Nanobody substitutions against the alkaline shock family protein YloU

The target is the alkaline shock family protein YloU from Actinomycetes, and the binder is a nanobody.

Target sequence: MSTIDQRHAPVNTEPMRQAFAHEAVVAMEADGDIRALGAAITVALCGHWEHDPPCPLAPHHTAAERFGAKIRLRVLFATDPAAEADVRGRIEGALARTGLNGPDGVTTRWQVHSARPSPVREDEAEHAERLVQA

Starting nanobody: QVQLVETGGGLVQAGGSLRLSCAASGNIISNYDVGWYRQAPGKQRELVAAITTNGITYYADSVQGRFTISRDNAKNAVYLQMNSLTPEDTAVYFCNAVGFRTDSGLEVYQYWGQGTQVTVSS

The predicted pose of the binder on its target:
């Protein structure tokens, strides 16, 4: 009995991704392009707008829907739990800026009204799993 | 439920003015962000002006400086003052009320009026 001892597998040093969600409400001018919000988040998480999927730090999806002067945002992302706070800080930092310059030199401006962590919803479970595996 | 009724549309000559009203019943309009949208034939509906629950206003570039949105909480109504009208302002104008709640997650409640026609003749 004392001779069985090597139950340890090598420690897995690869990140173990889990899914998370972040939600926000942002005010934007009536003509503002809501796609700028998703672009700003992708730049903050991935470092630039162009790369092969998925984003190395946090594969993600940003849903944006306009309701008058306000836009409802929901970011579904997958990352190592140890990086969750960093990813959320980057999302909030991107939203705390007042805008993003587009490729044609046009600036889209916004003002964040609220941003908070949110649980992954049941209807998001399949999408969340795809992000985890990306 | 919130019911919204627009009034104040009509026919006006270019350079003229109109004031649209959005009156609410069934709930207090001051609890909602309110927007005015317009839709011309063959075009997509577009937001032209909005006022938030705390009184911050937003305008489309095409109407900035000519249109003014305001609230009158005593009358449970929101107004759109439209000055220096041009034929390009001809459209059906719709009032929209939006509420946000965060008690059990972010939820959005949205209501629309039936619209009022504005026609600007040259």
């Amino acid at each position: 009995m004392s001779t069985i001892d090597q139950r340890h597998a090598p420690v897995n040093t690869e990140p173990m991704r889990q899914a998370f969600a972040h939600e926000a409400v942002v005010a934007m001018e009536a003509d503002g392009d809501i796609r700028a919000l998703g672009a700003a988040i992708t730049v903050a998480l991935c470092g630039h707008w162009e790369h092969d999927p998925p984003c190395p730090l946090a594969p993600h999806h940003t849903a944006a829907e306009r309701f008058g002067a306000k836009i409802r945002l929901r970011v579904l992302f997958a990352t190592d739990p140890a990086a969750e706070a960093d990813v959320r800080g980057r999302i909030e930092g991107a939203l705390a800026r007042t805008g993003l310059n587009g490729p044609d030199g046009v600036t889209t401006r916004w003002q964040v009204h609220s941003a908070r962590p949110s649980p992954v919803r049941e209807d998001e479970a399949e999408h969340a799993e795809r992000l985890v595996q990306a | 439920q919130v019911q919204l009724v627009e009034t104040g549309g009509g026919l006006v000559q270019a350079g003229g003015s109109l004031r649209l009203s959005c009156a609410a019943s069934g709930n207090i309009i001051s609890n909602y962000d309110v927007g005015w949208y317009r839709q011309a034939p063959g075009k997509q509906r577009e937001l032209v002006a909005a006022i938030t629950t705390n009184g911050i206003t937003y305008y489309a570039d095409s109407v900035q400086g000519r249109f003014t949105i305001s609230r009158d909480n005593a009358k449970n109504a929101v107004y759109l003052q439209m000055n220096s009208l041009t034929p390009e302002d001809t459209a059906v104008y719709f009032c929209n009320a939006v509420g946000f709640r965060t008690d059990s997650g972010l939820e959005v409640y949205q209501y629309w009026g039936q619209g009022t026609q504005v026609t600007v003749s040259s």

Everything reported here, structures and binding effects alike, comes from computer modelling and not from laboratory measurement. Residues are numbered sequentially along each chain, not by an antibody scheme.

The first round makes two substitutions in the starting nanobody, Thr57Ala in CDR2 and Leu106Ile in CDR3. Thr57 has no steady contact with the target, while Leu106 lies against target residues Glu23, Val25 and Arg72. The pair is predicted to bind better and becomes the current lead. Ile106 keeps those neighbours, adds target Ala24, and its backbone gains a hydrogen bond to target Arg72. Ala57 still touches nothing steadily. The branched isoleucine probably suits this strand surface, though Thr57Ala was not tested apart from it.

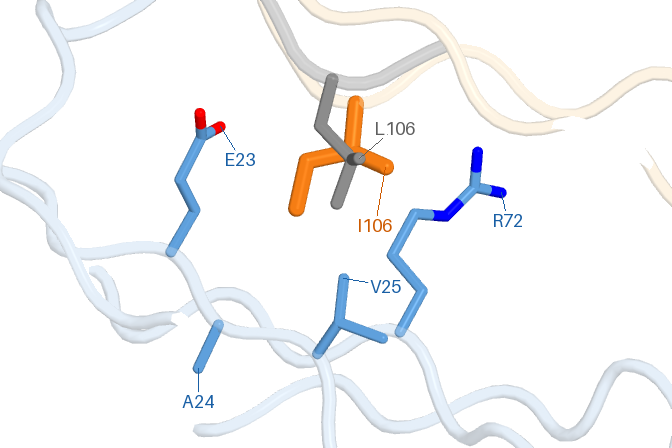
Leu106Ile in the nanobody, with the old side chain in gray, the new one in orange, and target residues Glu23, Ala24, Val25 and Arg72 in blue. Here and below, any dashes link polar atoms that lie close in one sampled model; the discussion ignores those that don't recur across predictions.

The second round combines Val98Met and Ile106Tyr, both in CDR3. Val98 rests against target Phe67, and Ile106 holds the strand contacts just described. Predicted affinity decreases sharply, and the current lead stays in place. The model offers no reliable placement for either new side chain. Both are larger than the residues they replace, so crowding is a plausible cause, but the result cannot be divided between them.

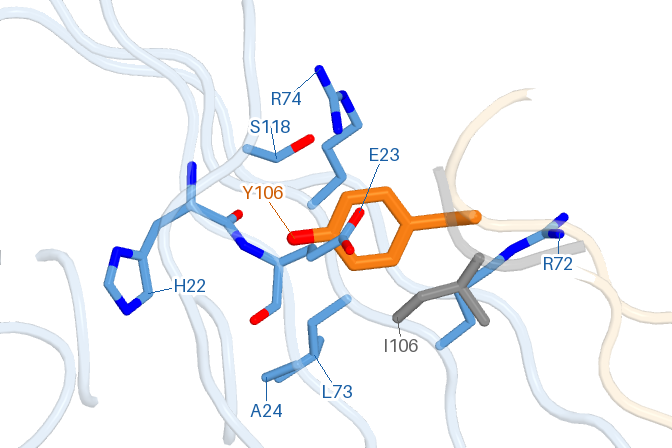
Ile106Tyr laid onto the earlier design's pose, near target residues Glu23, Ala24, Arg72 and Leu73.

Next come Ile106Asp and Val108Pro, again in CDR3. Ile106 is the residue beside target Glu23, Ala24, Val25 and Arg72; Val108 contacts target Phe67 and Arg72. This pair is a far poorer predicted binder and is set aside. No trustworthy new contacts can be listed. Aspartate gives up a greasy side chain for a negative charge close to target Glu23, which is likely to be unfavorable, but the proline may contribute as much or more.

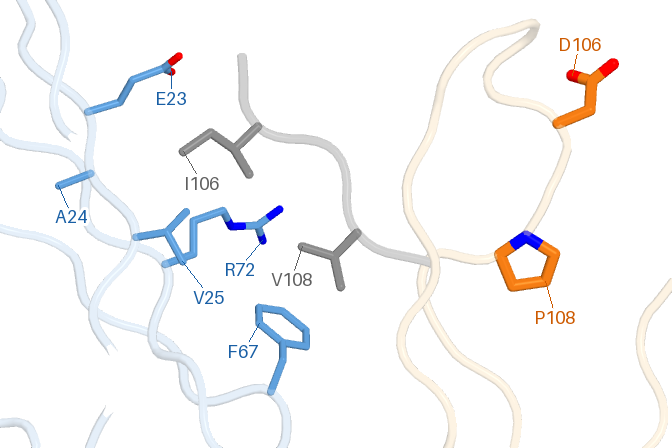
Ile106Asp and Val108Pro laid onto the earlier design's pose, near target residues Glu23, Val25, Phe67 and Arg72.

The fourth round pairs Asp33Gly in CDR1 with Thr102Gln in CDR3. Asp33 forms a salt bridge with target Lys70, whereas Thr102 makes only slight contact with target Arg116. The double substitution is predicted to weaken binding severely, so the current lead is unchanged. The new interface is not modelled dependably. Glycine has no side chain with which to answer the lysine's positive charge, and that loss probably matters, although the glutamine's share is unknown.

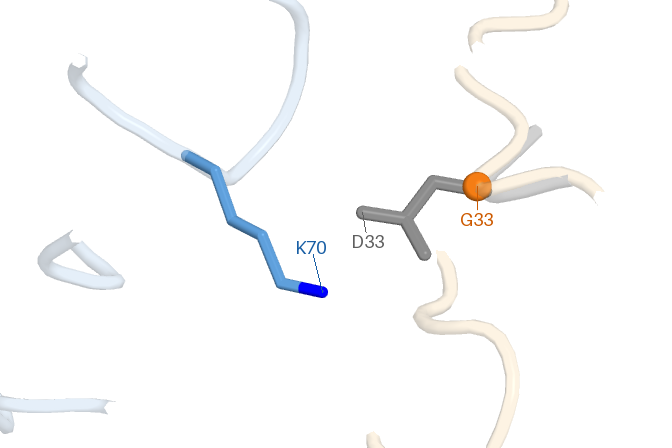
Asp33Gly laid onto the earlier design's pose, near target residue Lys70.

A single substitution follows, Phe100Trp in CDR3. In the current lead, Phe100 lies against target Lys70. The change is predicted to be beneficial, and the tryptophan design is the new current lead. Trp100 reaches target Val25, Phe67, Lys70 and Arg72, although the backbone hydrogen bond from Ile106 to target Arg72 is lost. The larger aromatic surface probably more than repays that loss, covering both greasy and positively charged neighbours.

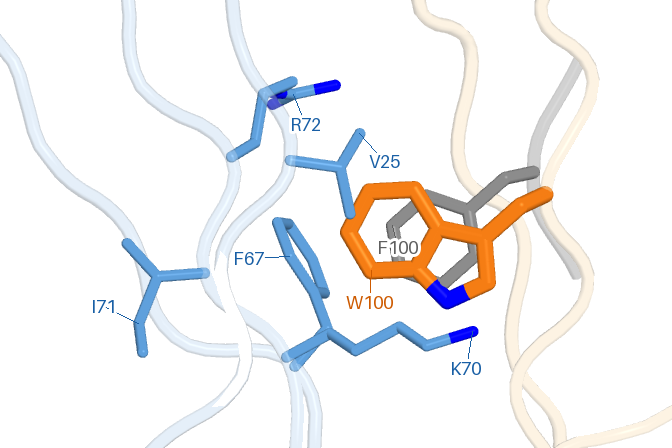
Phe100Trp in the nanobody, with target residues Val25, Phe67, Lys70 and Arg72.

The same position changes again in the next round, this time as Trp100Leu. Trp100 is the residue that spans target Val25, Phe67, Lys70 and Arg72. Leucine in its place is predicted to be strongly deleterious, and tryptophan stays. Leu100 retains only the contact with target Lys70, and the whole nanobody shifts in its modelled pose. Leucine is greasy but smaller and not aromatic, so it likely cannot cover the same ground.

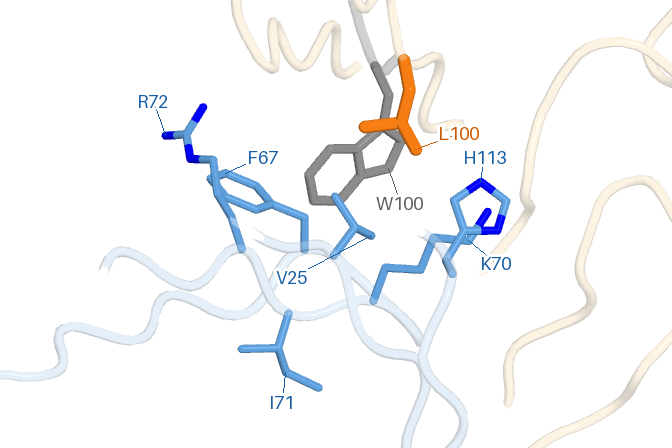
Trp100Leu in the nanobody, with target residues Val25, Phe67, Lys70 and Arg72.

The seventh round joins Asp33Asn in CDR1 to Tyr59Pro in CDR2. Asp33 holds the salt bridge to target Lys70, and the backbone of Tyr59 makes a hydrogen bond to target Glu29. Together these substitutions make a much poorer predicted binder, and neither is kept. The model does not settle on a credible interface. Asparagine is close to aspartate in size but carries no charge, while proline lacks a backbone N-H and stiffens the chain; either could be responsible.

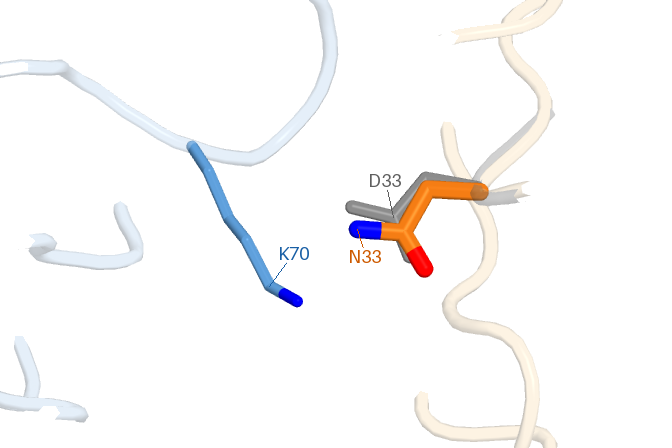
Asp33Asn laid onto the earlier design's pose, near target residue Lys70.

Ala50Tyr in CDR2 is then tried alone. Ala50 is a small residue lying against target Ala69, in a loop. Predicted affinity falls by a large margin, and alanine remains in the current lead. Tyr50 contacts target Gly68 instead of Ala69, and the neighbouring Tyr58 loses its contact with target Ala27. The likely reason is bulk: a large ring where a methyl group had sat appears to disturb the surroundings.

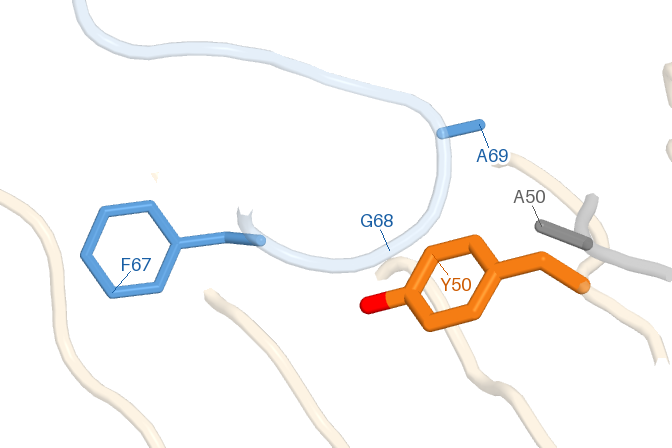
Ala50Tyr in the nanobody, with target residues Phe67, Gly68 and Ala69.

In the ninth round Asp33Phe in CDR1 is combined with Tyr58Lys in CDR2. Asp33 pairs with target Lys70, and Tyr58 covers target Ala27, Met28, Glu29 and Ala69. The combination is predicted to bind far worse, leaving the current lead as it was. No dependable contacts emerge for either new residue. One substitution removes a negative charge facing a lysine, and the other exchanges an aromatic ring for a flexible charged chain. Both losses are plausible causes, and the round cannot separate them.

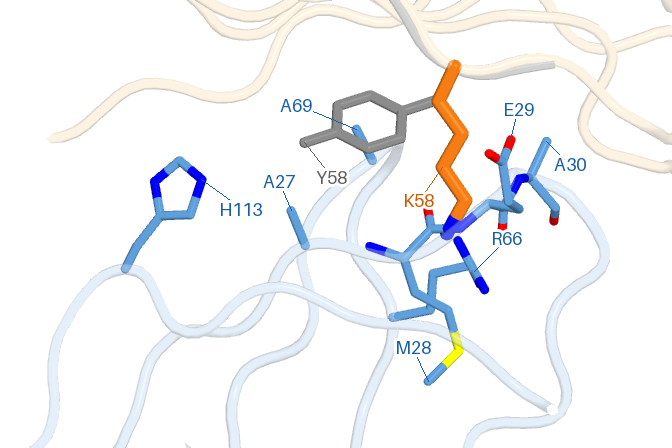
Tyr58Lys laid onto the earlier design's pose, near target residues Ala27, Met28, Glu29 and Ala69.

Asp33Glu in CDR1 and Val98Phe in CDR3 make up the following round. Asp33 again provides the salt bridge to target Lys70, and Val98 rests against target Phe67. This is another heavy predicted loss, so both original residues are retained. The modelled pose is too uncertain to read contacts from. Glutamate keeps the negative charge but is longer, and phenylalanine is much bulkier than valine. Size is therefore the common suspect, with no way to tell which residue weighs more.

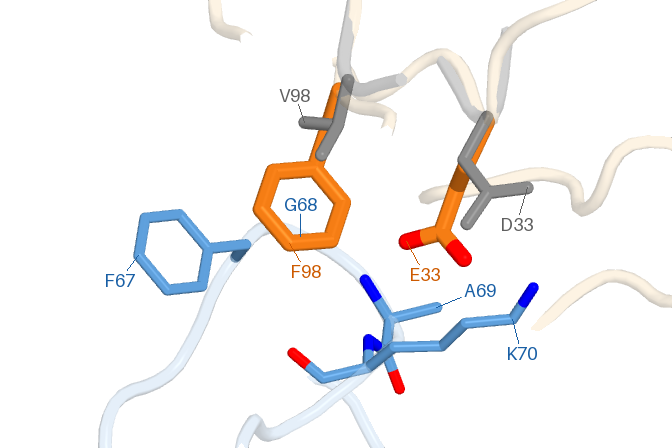
Val98Phe and Asp33Glu laid onto the earlier design's pose, near target residues Phe67, Gly68, Ala69 and Lys70.

Two CDR3 residues change in round eleven, Trp100Glu and Ile106His. Trp100 lies across target Val25, Phe67, Lys70 and Arg72, and Ile106 sits against target Glu23, Ala24, Val25 and Arg72. Binding is predicted to weaken drastically, and the current lead carries on. The new side chains have no reliable modelled position. Glutamate could in principle attract the nearby lysine and arginine, yet the pair still fails in the prediction, perhaps because two greasy surfaces are given up at once.

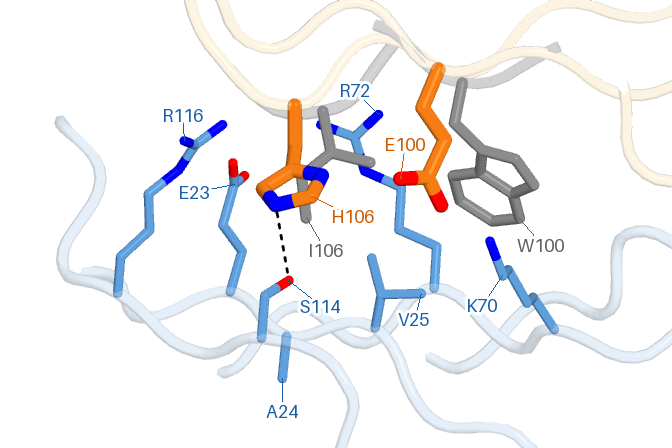
Ile106His and Trp100Glu in the nanobody, with target residues Glu23, Val25, Lys70 and Arg72.

Val108Pro returns, now as a lone substitution. Val108, in CDR3, contacts target Phe67 and Arg72. It is predicted to be highly deleterious even without a partner, and valine stays. The model gives no firm account of how the proline would sit. Proline is also greasy, so lost polarity is not the issue; its rigid ring, which limits the shapes the backbone can take, is the more likely trouble.

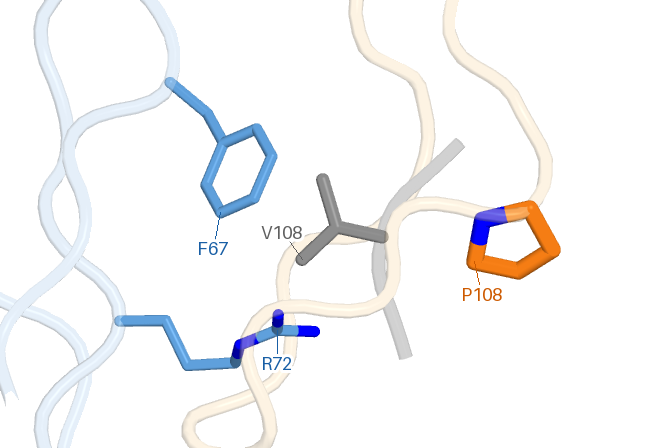
Val108Pro laid onto the earlier design's pose, near target residues Phe67 and Arg72.

Round thirteen makes two matching changes in CDR2, Tyr58Phe and Tyr59Phe, each removing only a hydroxyl group. Tyr58 covers target Ala27, Met28, Glu29 and Ala69, while Tyr59 contributes a backbone hydrogen bond to target Glu29. The pair is predicted to be neutral, and the current lead is kept. Phe58 preserves every contact of Tyr58. Phe59 loses the hydrogen bond and only grazes target Glu29 and Ala30. Neither hydroxyl appears essential, which suggests that the ring matters most at position 58.

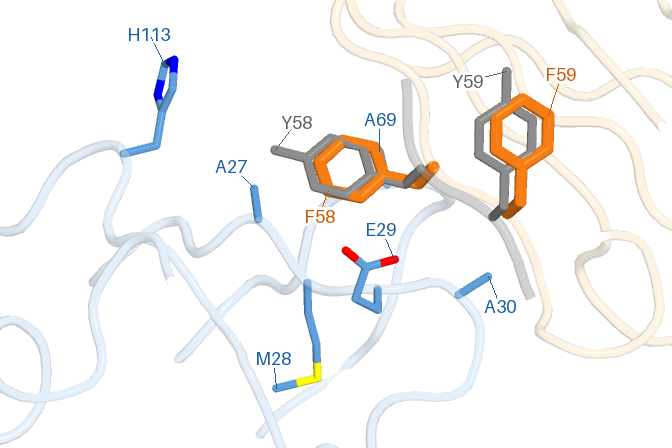
Tyr58Phe and Tyr59Phe in the nanobody, with target residues Ala27, Met28, Glu29 and Ala30.

Trp100Met and Gln110Leu, both in CDR3, are tested together next. Trp100 has its broad contact with target Val25, Phe67, Lys70 and Arg72, and Gln110 lies against target Phe67. The result is a drastically poorer predicted binder, which is not carried forward. Its interface cannot be modelled with assurance. Methionine is greasy but offers no aromatic ring, a likely weakness at this position, while the effect of the leucine stays hidden behind it.

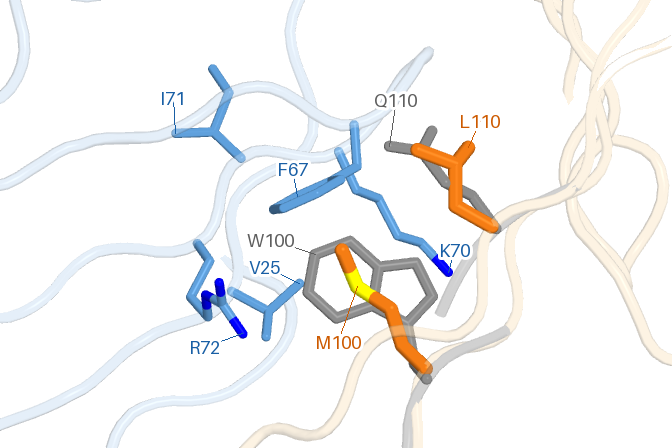
Trp100Met and Gln110Leu in the nanobody, with target residues Val25, Phe67, Lys70 and Arg72.

Another CDR3 pair follows, Gly99Glu and Thr102Leu. Gly99 has no steady contact with the target, and the backbone of Thr102 makes a hydrogen bond to target Arg116. Predicted affinity increases, and this design becomes the current lead. The listed contacts hardly change: Glu99 still meets nothing steadily, and Leu102 keeps the same backbone hydrogen bond. They do not explain the gain, nor do they show which substitution supplies it.

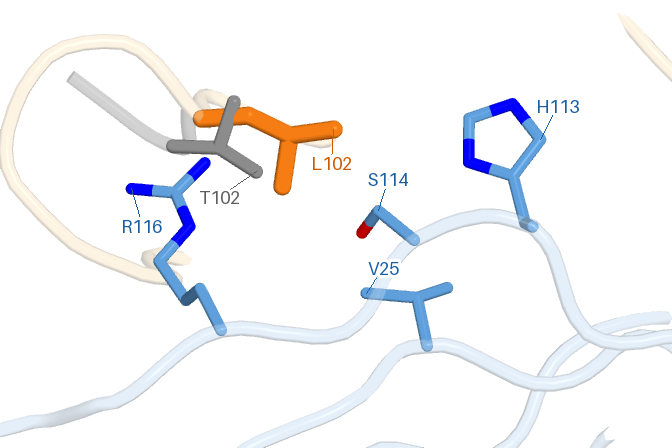
Thr102Leu in the nanobody, with target residues Val25, His113, Ser114 and Arg116.

Round sixteen combines Ile56Asn in CDR2 with Val98Ile in CDR3. Ile56 has no steady contact with the target, and Val98 rests against target Phe67. Predicted binding is far worse, so the current lead stands. No sound pose is available for the variant. Isoleucine is only slightly larger than valine and just as greasy, while asparagine is polar where isoleucine was not. The contacts do not reveal which change does the damage.

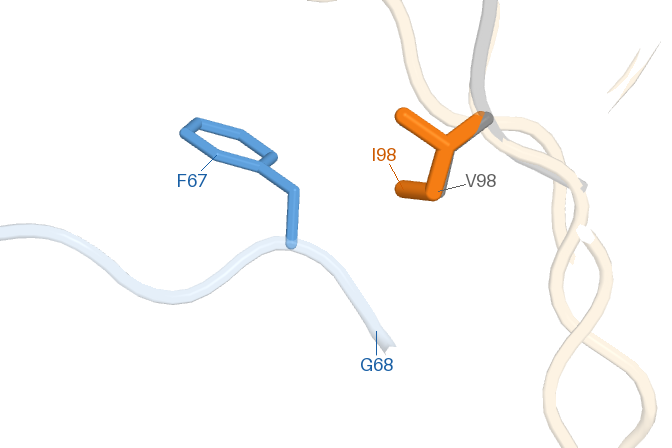
Val98Ile laid onto the earlier design's pose, near target residues Phe67 and Gly68.

The best design overall is therefore the one from round fifteen, carrying Thr57Ala, Gly99Glu, Phe100Trp, Thr102Leu and Leu106Ile. It is predicted to bind far better than the starting nanobody.

Final nanobody: QVQLVETGGGLVQAGGSLRLSCAASGNIISNYDVGWYRQAPGKQRELVAAITTNGIAYYADSVQGRFTISRDNAKNAVYLQMNSLTPEDTAVYFCNAVEWRLDSGIEVYQYWGQGTQVTVSS

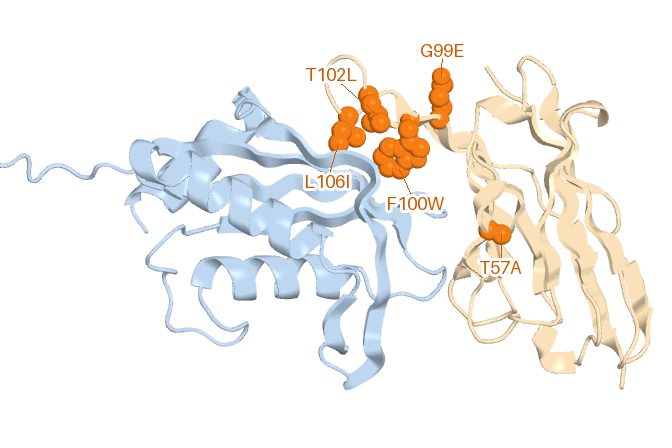
The whole final complex, with the target in pale blue, the nanobody in pale orange, and the side chains that differ from the start shown as orange spheres.

Taken together, the predictions favor a binder that lays a greasy, well-fitted CDR3 across the target's strands and sets a negative charge beside Lys70. Position 100 has the clearest lesson: it wants a large aromatic side chain. Tryptophan improves on phenylalanine and leucine is much worse, each tested alone, while methionine and glutamate appear only in failed pairs. Position 106 favors isoleucine against target Glu23, Ala24, Val25 and Arg72; tyrosine, aspartate and histidine all sit in failed pairs. Position 108 should stay valine, and proline should be avoided there. Valine is also the safe choice at 98, since methionine, phenylalanine and isoleucine all occur in losing combinations, though never alone.

In CDR1, Asp33 is best left intact for its salt bridge to target Lys70. Glycine, asparagine, phenylalanine and even glutamate accompany large losses, always with a second substitution. In CDR2, position 50 needs a small residue beside target Ala69, and position 58 an aromatic ring over Ala27, Met28, Glu29 and Ala69, with or without the hydroxyl. Leucine at 102 and glutamate at 99 are worth keeping as a pair, even though the contacts do not say why they help.